Biochemist: The target is a bacterial mannose-6-phosphate isomerase-like protein of the cupin superfamily: MIRRSGEYRTEQREEMRGGKGTVTIEHFWEPKTEMRSHTRMCAKLTIPPGGSIGFHPHDAEEEIFVVIRGTAEADDNGEVVQLGVGDTLLTGNGDGHAIRCTSEEPLELLAVIATY

The starting nanobody, numbered sequentially, is: EVQLQESGGGLVQAGGSLRLSCAASGSILDEYNMGWYRQAPGKQREVVAVIFSSGKIYYVDSVKGRFTISRDNAKNTVYLQMNSLKPEDTAVYYCNVEPVGIYGDEEWGKGTLVTVSS

A model of the two together, with the target as the first chain:
Amino acid sequence: MIRRSGEYRTEQREEMRGGKGTVTIEHFWEPKTEMRSHTRMCAKLTIPPGGSIGFHPHDAEEEIFVVIRGTAEADDNGEVVQLGVGDTLLTGNGDGHAIRCTSEEPLELLAVIATY
Amino acid sequence: EVQLQESGGGLVQAGGSLRLSCAASGSILDEYNMGWYRQAPGKQREVVAVIFSSGKIYYVDSVKGRFTISRDNAKNTVYLQMNSLKPEDTAVYYCNVEPVGIYGDEEWGKGTLVTVSS
Repeated sequence: MIRRSGEYRTEQREEMRGGKGTVTIEHFWEPKTEMRSHTRMCAKLTIPPGGSIGFHPHDAEEEIFVVIRGTAEADDNGEVVQLGVGDTLLTGNGDGHAIRCTSEEPLELLAVIATY
Repeated sequence: EVQLQESGGGLVQAGGSLRLSCAASGSILDEYNMGWYRQAPGKQREVVAVIFSSGKIYYVDSVKGRFTISRDNAKNTVYLQMNSLKPEDTAVYYCNVEPVGIYGDEEWGKGTLVTVSS
């Protein structure tokens, strides 16, 4: 299956996980109906300057963030770290994370959630 | 849609206890994670405790051993028992539900104020 840029189902979430501002989510593929593996999300997230996704834990799943544009500060299970384009963050069962945009341009992430 | 209503906030002296409740109504409850977040004046909202649909529980370190989260699935209600309260626990406490599995939005309650005086 092929889906073209600009054709994704798009939504916006305010104060996602207690964060700041509005996160835009472009769903590349829908779980269950299109992605038949144990993949709960495959999407691009756009976080505006000064915006963030608040700290939250994961259970029975792993989330991968890949920075594809901008820069970020991440909280990796209690450790604060800076991320740039090409850097990745993996957060698994029992651990949590947060991420915020630190660049003047929007932060863009590829986000994948795989469940066990 | 899910509607969330918190109760049980109030003023209490340091060392005291409060029990927060959050009743969920509307179209709910195959698999939801339920939790409590708090927002102190001038601060960002932060996670306090999460009870996952699996029954596993997460606490932020600052409340471990003092707070206990529980849920009653028959009543669609999540509770937060807060013991040994400290002035730094002063915040608006928000109930949160998050669907598990298929993608869906988290829902927030309106919040209940907890004030801990020294």

Structural biologist: All structures and binding effects here are computed predictions, not measurements.

Biochemist: Is Y103G/D105R in the binder favourable or unfavourable?

Structural biologist: Neither; it is predicted to be neutral, so the starting design remains our baseline, the best so far. In CDR3, Y103 rests against target R13 and M41, which glycine cannot match. D105 forms a salt bridge with R13 but sits near the target's like-charged E11; arginine simply packs against R13. Binder R45 gains a salt bridge to target E15, so gains and losses may cancel.

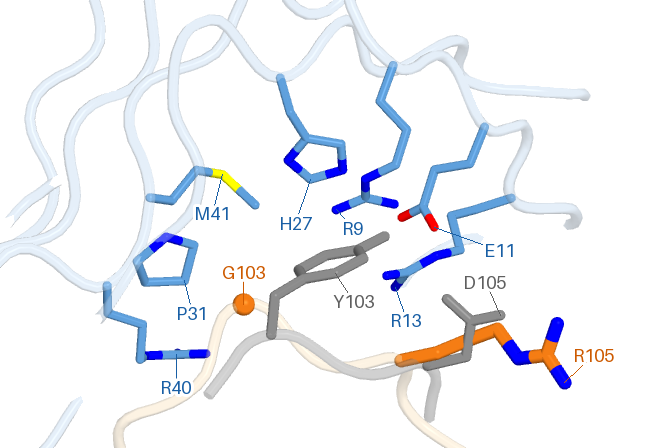
Y103G/D105R near target E11, R13 and M41, with old side chains gray, new ones orange and target residues blue. Dashes in these pictures mark polar contacts in a single prediction; the text goes by what most predictions agree on, which may be fewer bonds.

Biochemist: How does F52L/P99I/I102L compare with the baseline?

Structural biologist: It falls short in predicted affinity. F52, in CDR2, lies against target P57, H58 and D59, while P99 grazes target R40 and I102 contacts K32. The candidate has no reliable pose, so I can only suspect that leucine misses the ring's flat surface.

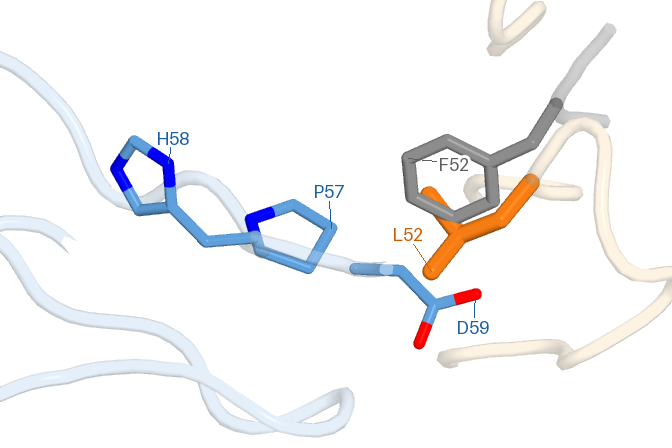
F52L beside target P57, H58 and D59.

Biochemist: Does F52L/Y58F increase binding, decrease it or leave it unchanged?

Structural biologist: Predicted binding decreases sharply. Binder Y58, also in CDR2, packs against target F55 and P57. Phenylalanine keeps its ring but drops the hydroxyl. With F52 also changed and the placement uncertain, neither substitution can be blamed alone.

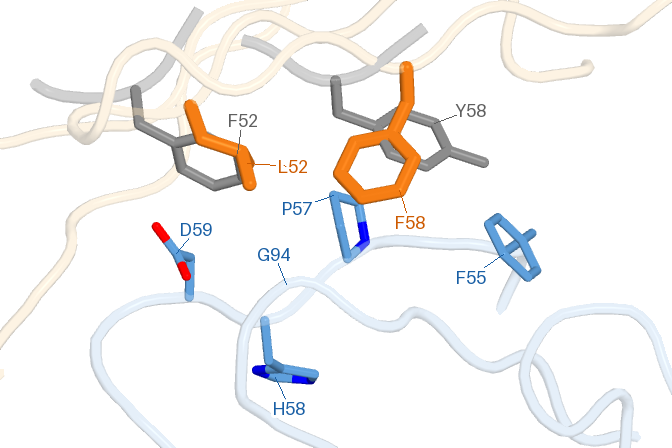
F52L/Y58F with target F55, P57, H58 and D59.

Biochemist: Summarise the consequence of F52Q/Y58K/D105E.

Structural biologist: Greatly reduced binding is predicted, with no dependable pose. D105E keeps the charge that pairs with target R13, but both CDR2 rings become flexible, polar chains, probably poor partners for target F55 and P57.

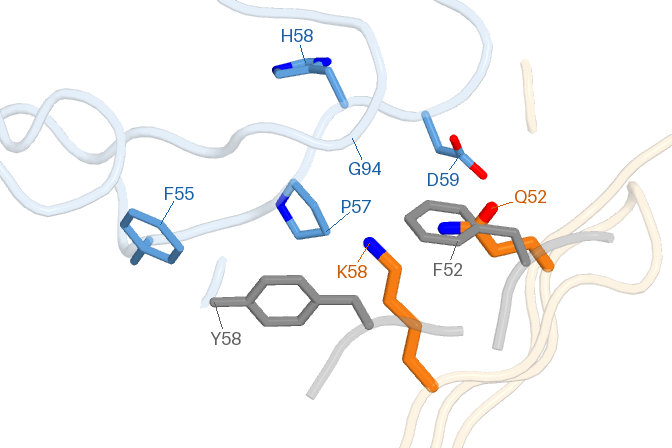
F52Q/Y58K with target F55, P57, H58 and D59.

Biochemist: Imagine the baseline with only Y58G/Y103R. How would its affinity compare?

Structural biologist: Much lower, by prediction. Glycine removes the side chain covering target F55 and P57, and arginine puts a positive charge where tyrosine meets target R13. Either could hurt, but the model cannot place this candidate convincingly.

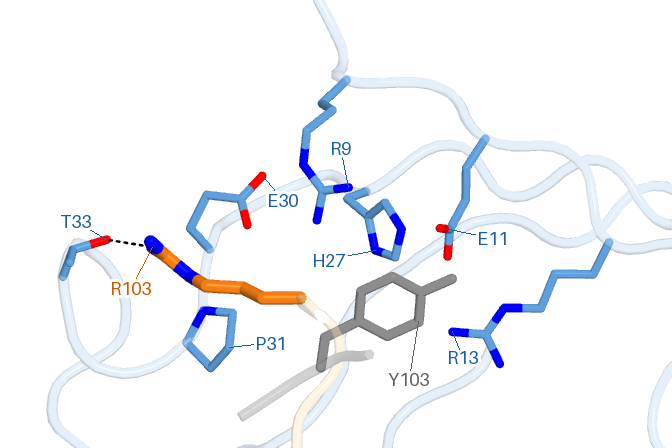
Y103R near target E11, R13 and P31.

Biochemist: Y103E/E106P: good idea or bad?

Structural biologist: Neither, really; modelled binding holds steady, and the baseline stays. E103 has no lasting contact, and proline trades E106's hydrogen bond to the target R17 backbone for packing on R13. Binder G104 and D105 lose their bonds to R13, while I102 picks up target P31. Tolerating so much suggests this part of CDR3 is adaptable.

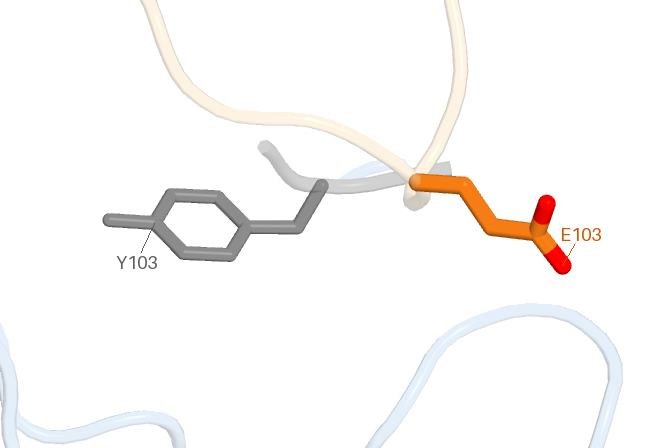
Y103E, with the old binder overlaid on the new pose and no target residue near enough to draw.

Biochemist: Is F52L/Y103F favourable?

Structural biologist: It is predicted to be strongly unfavourable, with no trustworthy pose. Y103F removes only a hydroxyl from the ring against target R13 and M41. Harsher changes there are tolerated in other candidates, so suspicion falls on F52L.

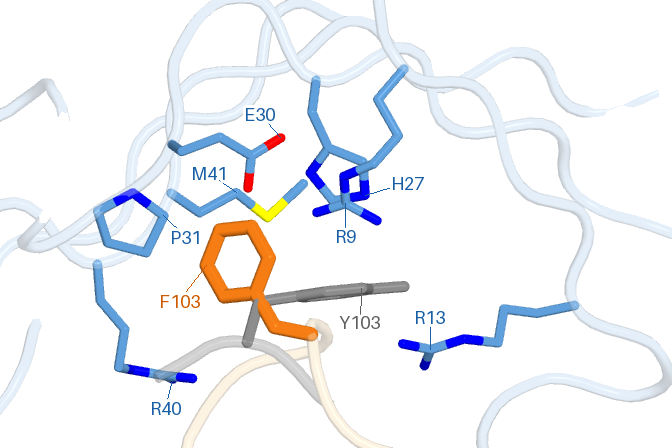
Y103F near target R13, R40 and M41.

Biochemist: How does F52L/D105N measure up?

Structural biologist: It trails the baseline in computed affinity, and its pose is unresolved. Asparagine gives up the charge that pairs with target R13. Yet an earlier candidate loses that salt bridge without net cost, which again points toward the missing F52 ring.

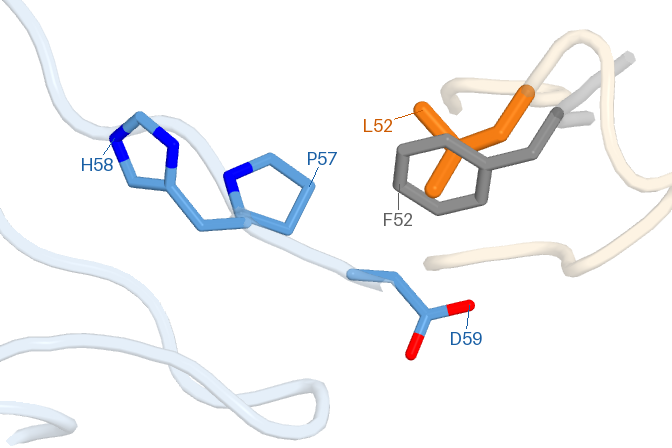
F52L against target P57, H58 and D59.

Biochemist: Classify the effect of F52K/G101L.

Structural biologist: A large decrease in predicted binding. Lysine might seem suited to target D59, but it sacrifices the ring against P57 and H58. Leucine adds bulk where binder G101 skims target R40. Without a credible pose, I cannot separate their effects.

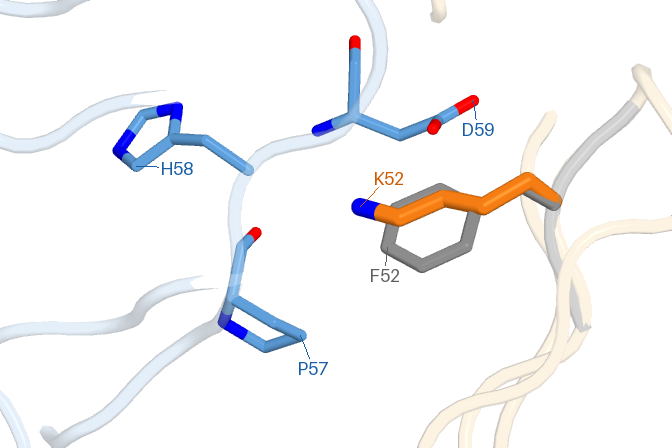
F52K overlaid on the baseline pose, beside target P57, H58 and D59.

Biochemist: What is the consequence of Y58L/E98D?

Structural biologist: Much weaker predicted binding, with no settled placement. Binder E98, in CDR3, forms salt bridges with target R17 and R40, and the shorter aspartate may not reach. Leucine also offers target F55 and P57 less surface than tyrosine.

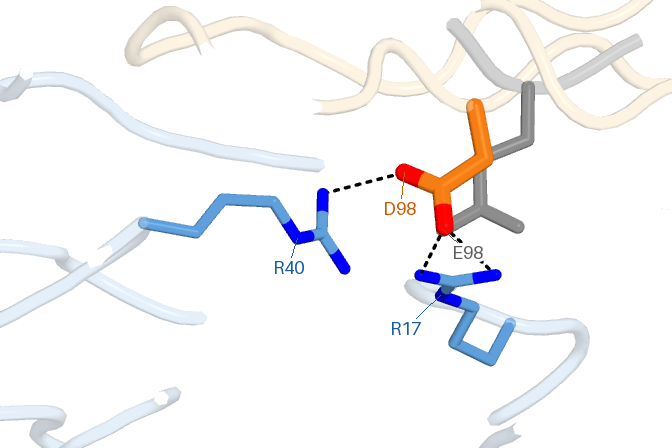
E98D with target R17 and R40.

Biochemist: Suppose we change only Y58W/D105R. What happens to affinity?

Structural biologist: Predicted affinity is higher, and this becomes the baseline. Tryptophan keeps tyrosine's partners, target F55 and P57, with a broader ring. R105 only brushes target Q12 and R13, giving up the salt bridge but also the repulsion from E11. D105R is neutral alongside Y103G, so tryptophan is the likelier contributor, though it isn't tested alone.

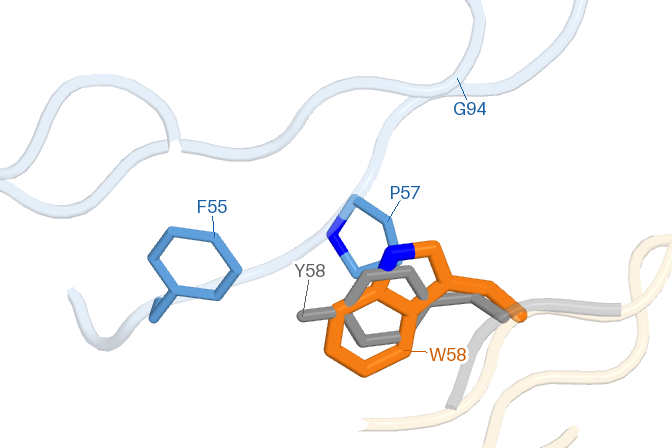
Y58W with target F55, P57 and G94.

Biochemist: Is K56R/G101D a good idea?

Structural biologist: Yes, modelled affinity rises, and both substitutions join the baseline. In CDR2, R56 keeps lysine's packing and salt bridge with target D59, and its guanidinium group may grip the carboxylate better. G101 has no stable partner, whereas aspartate brings a complementary charge just within reach of target K32 and R40. Either could help.

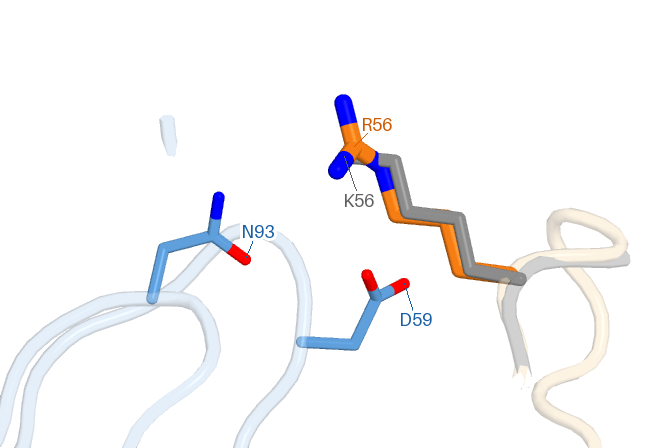
K56R near target D59 and N93.

Biochemist: Is I102N/Y103G favourable or unfavourable?

Structural biologist: It looks neutral in the prediction, so we keep the baseline. By now, binder I102 and Y103 only graze target R13 and R40. Asparagine finds no regular partner, while G103 gains a backbone hydrogen bond to R13, with no net benefit.

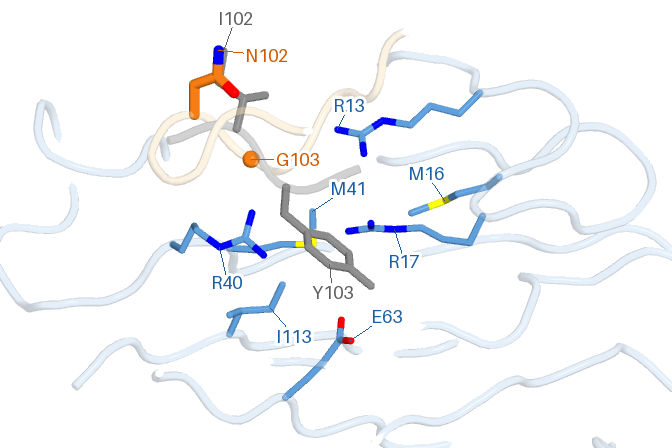
I102N/Y103G near target R13, R40 and M41.

Biochemist: How does P99D/D101G/I102P compare?

Structural biologist: It closely matches the baseline's predicted affinity and isn't retained. Positions 99 and 101 touch target R40 lightly before and after, and P102 settles against target P31. The negative charge effectively moves along the loop, perhaps preserving the overall attraction.

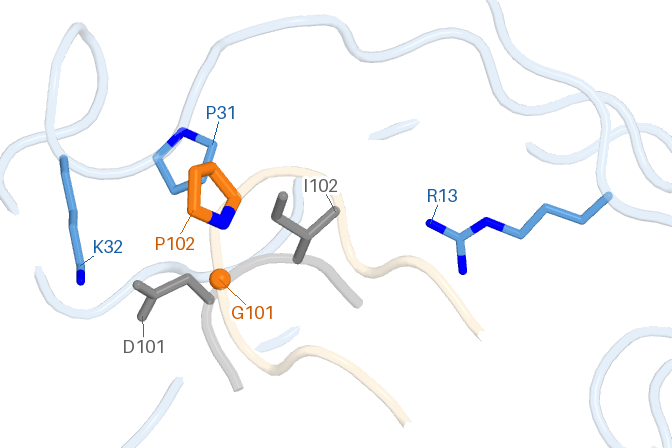
D101G/I102P near target R13, P31 and K32.

Biochemist: With F52I/Y103S, is binding increased, decreased or unchanged?

Structural biologist: Heavily decreased, in the prediction. Isoleucine keeps contact with target D59 but loses P57 and H58, and S103 merely skims target R9. Binder S54 and Q44 lose hydrogen bonds to target D59 and G18. New ones, from binder W58 and R105 to the backbone of target G94 and Q12, apparently cannot compensate. This fits a need for the ring at 52.

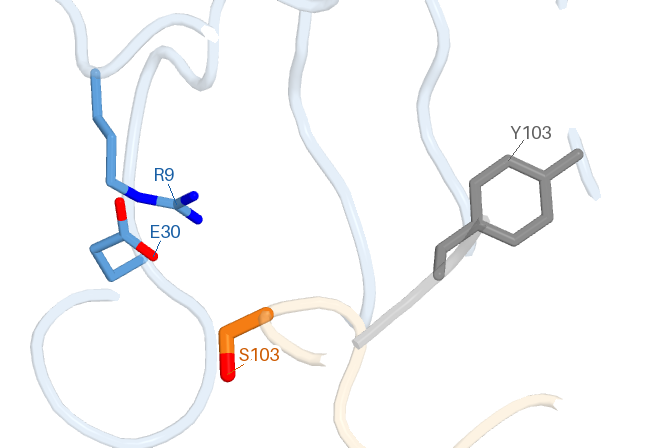
Y103S near target R9 and E30, with the old binder overlaid on the new pose.

Biochemist: Summarise I28L/P99D/Y103G.

Structural biologist: Enhanced predicted binding, making this the baseline. Position 28, in CDR1, has no consistent target contact with either side chain. D99 stays at the edge of target R40, now with a complementary charge. G103 replaces tyrosine's glancing contacts with a backbone hydrogen bond to target R13, and binder R45 gains a salt bridge with target E15. P99D and Y103G each appear in neutral candidates, so the combination may matter.

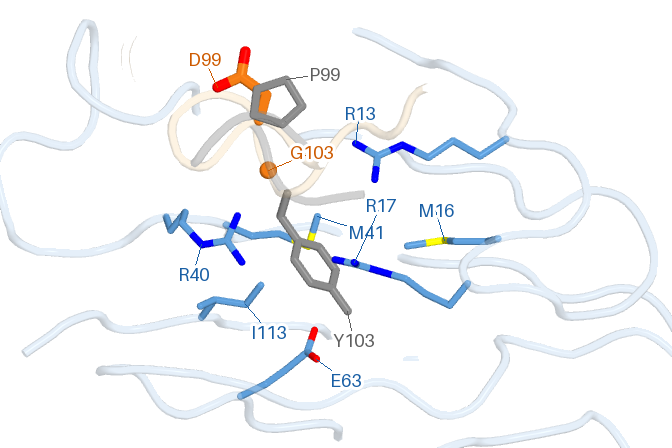
P99D/Y103G near target R13, R17 and R40.

Biochemist: Imagine adding just M34V/I102N. How would affinity compare?

Structural biologist: It is predicted to be higher, so both are kept. Position 34, in CDR1, stays clear of the target, and position 102 brushes target R13 with either side chain. Binder V100 swaps its backbone hydrogen bond to target R40 for packing, and the R45 salt bridge disappears. These contacts don't explain the gain.

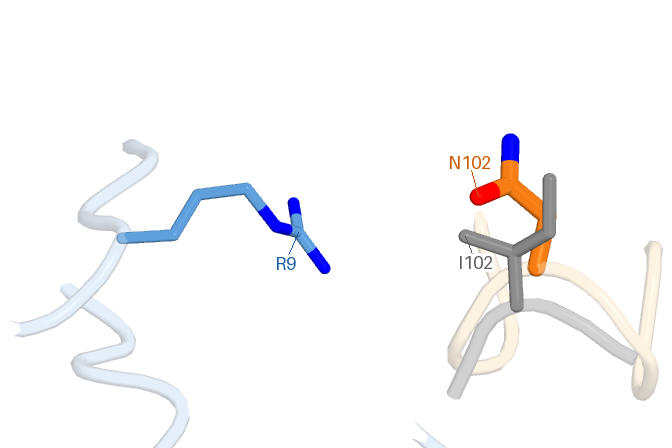
I102N near target R9.

Biochemist: Which design comes out best overall?

Structural biologist: That last candidate, carrying I28L/M34V/K56R/Y58W/P99D/G101D/I102N/Y103G/D105R. Its predicted binding is far better than the starting design's, and its interface is modelled with confidence.

Its sequence is: EVQLQESGGGLVQAGGSLRLSCAASGSLLDEYNVGWYRQAPGKQREVVAVIFSSGRIWYVDSVKGRFTISRDNAKNTVYLQMNSLKPEDTAVYYCNVEDVDNGGREEWGKGTLVTVSS

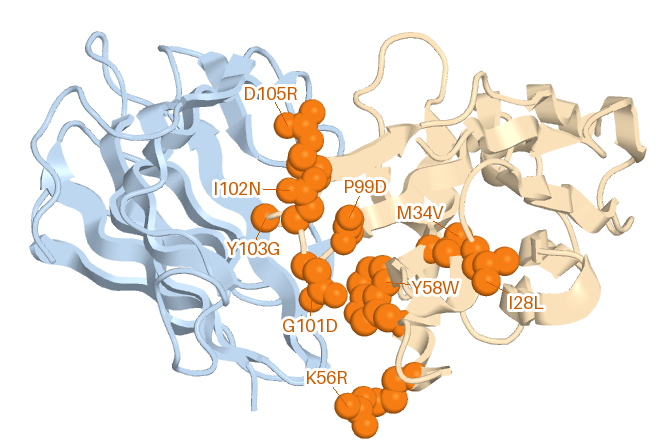
The final complex, with the target pale blue, the binder pale orange and side chains that differ from the start as orange spheres.

Biochemist: So what does this target want from a binder?

Structural biologist: The predictions favour large aromatics in CDR2: F52 against target P57, H58 and D59, and W58 against F55 and P57, supported by binder V47 and V50. Target D59 suits a positive residue at 56 and a hydrogen-bonding serine at 54.

In CDR3, they favour acids facing the target's basic residues. In the final model, E98 pairs with target R17 and R40, E106 with R17, and D101 with K32. Binder G103 and G104 offer backbone hydrogen bonds to target R13, while R105 pairs with target E11 despite lying near R13. Positions 102 to 106 tolerate considerable variation.

Avoid replacing F52 or shrinking position 58, and be wary of shortening E98. Every candidate doing so loses predicted affinity, although each also carries other substitutions.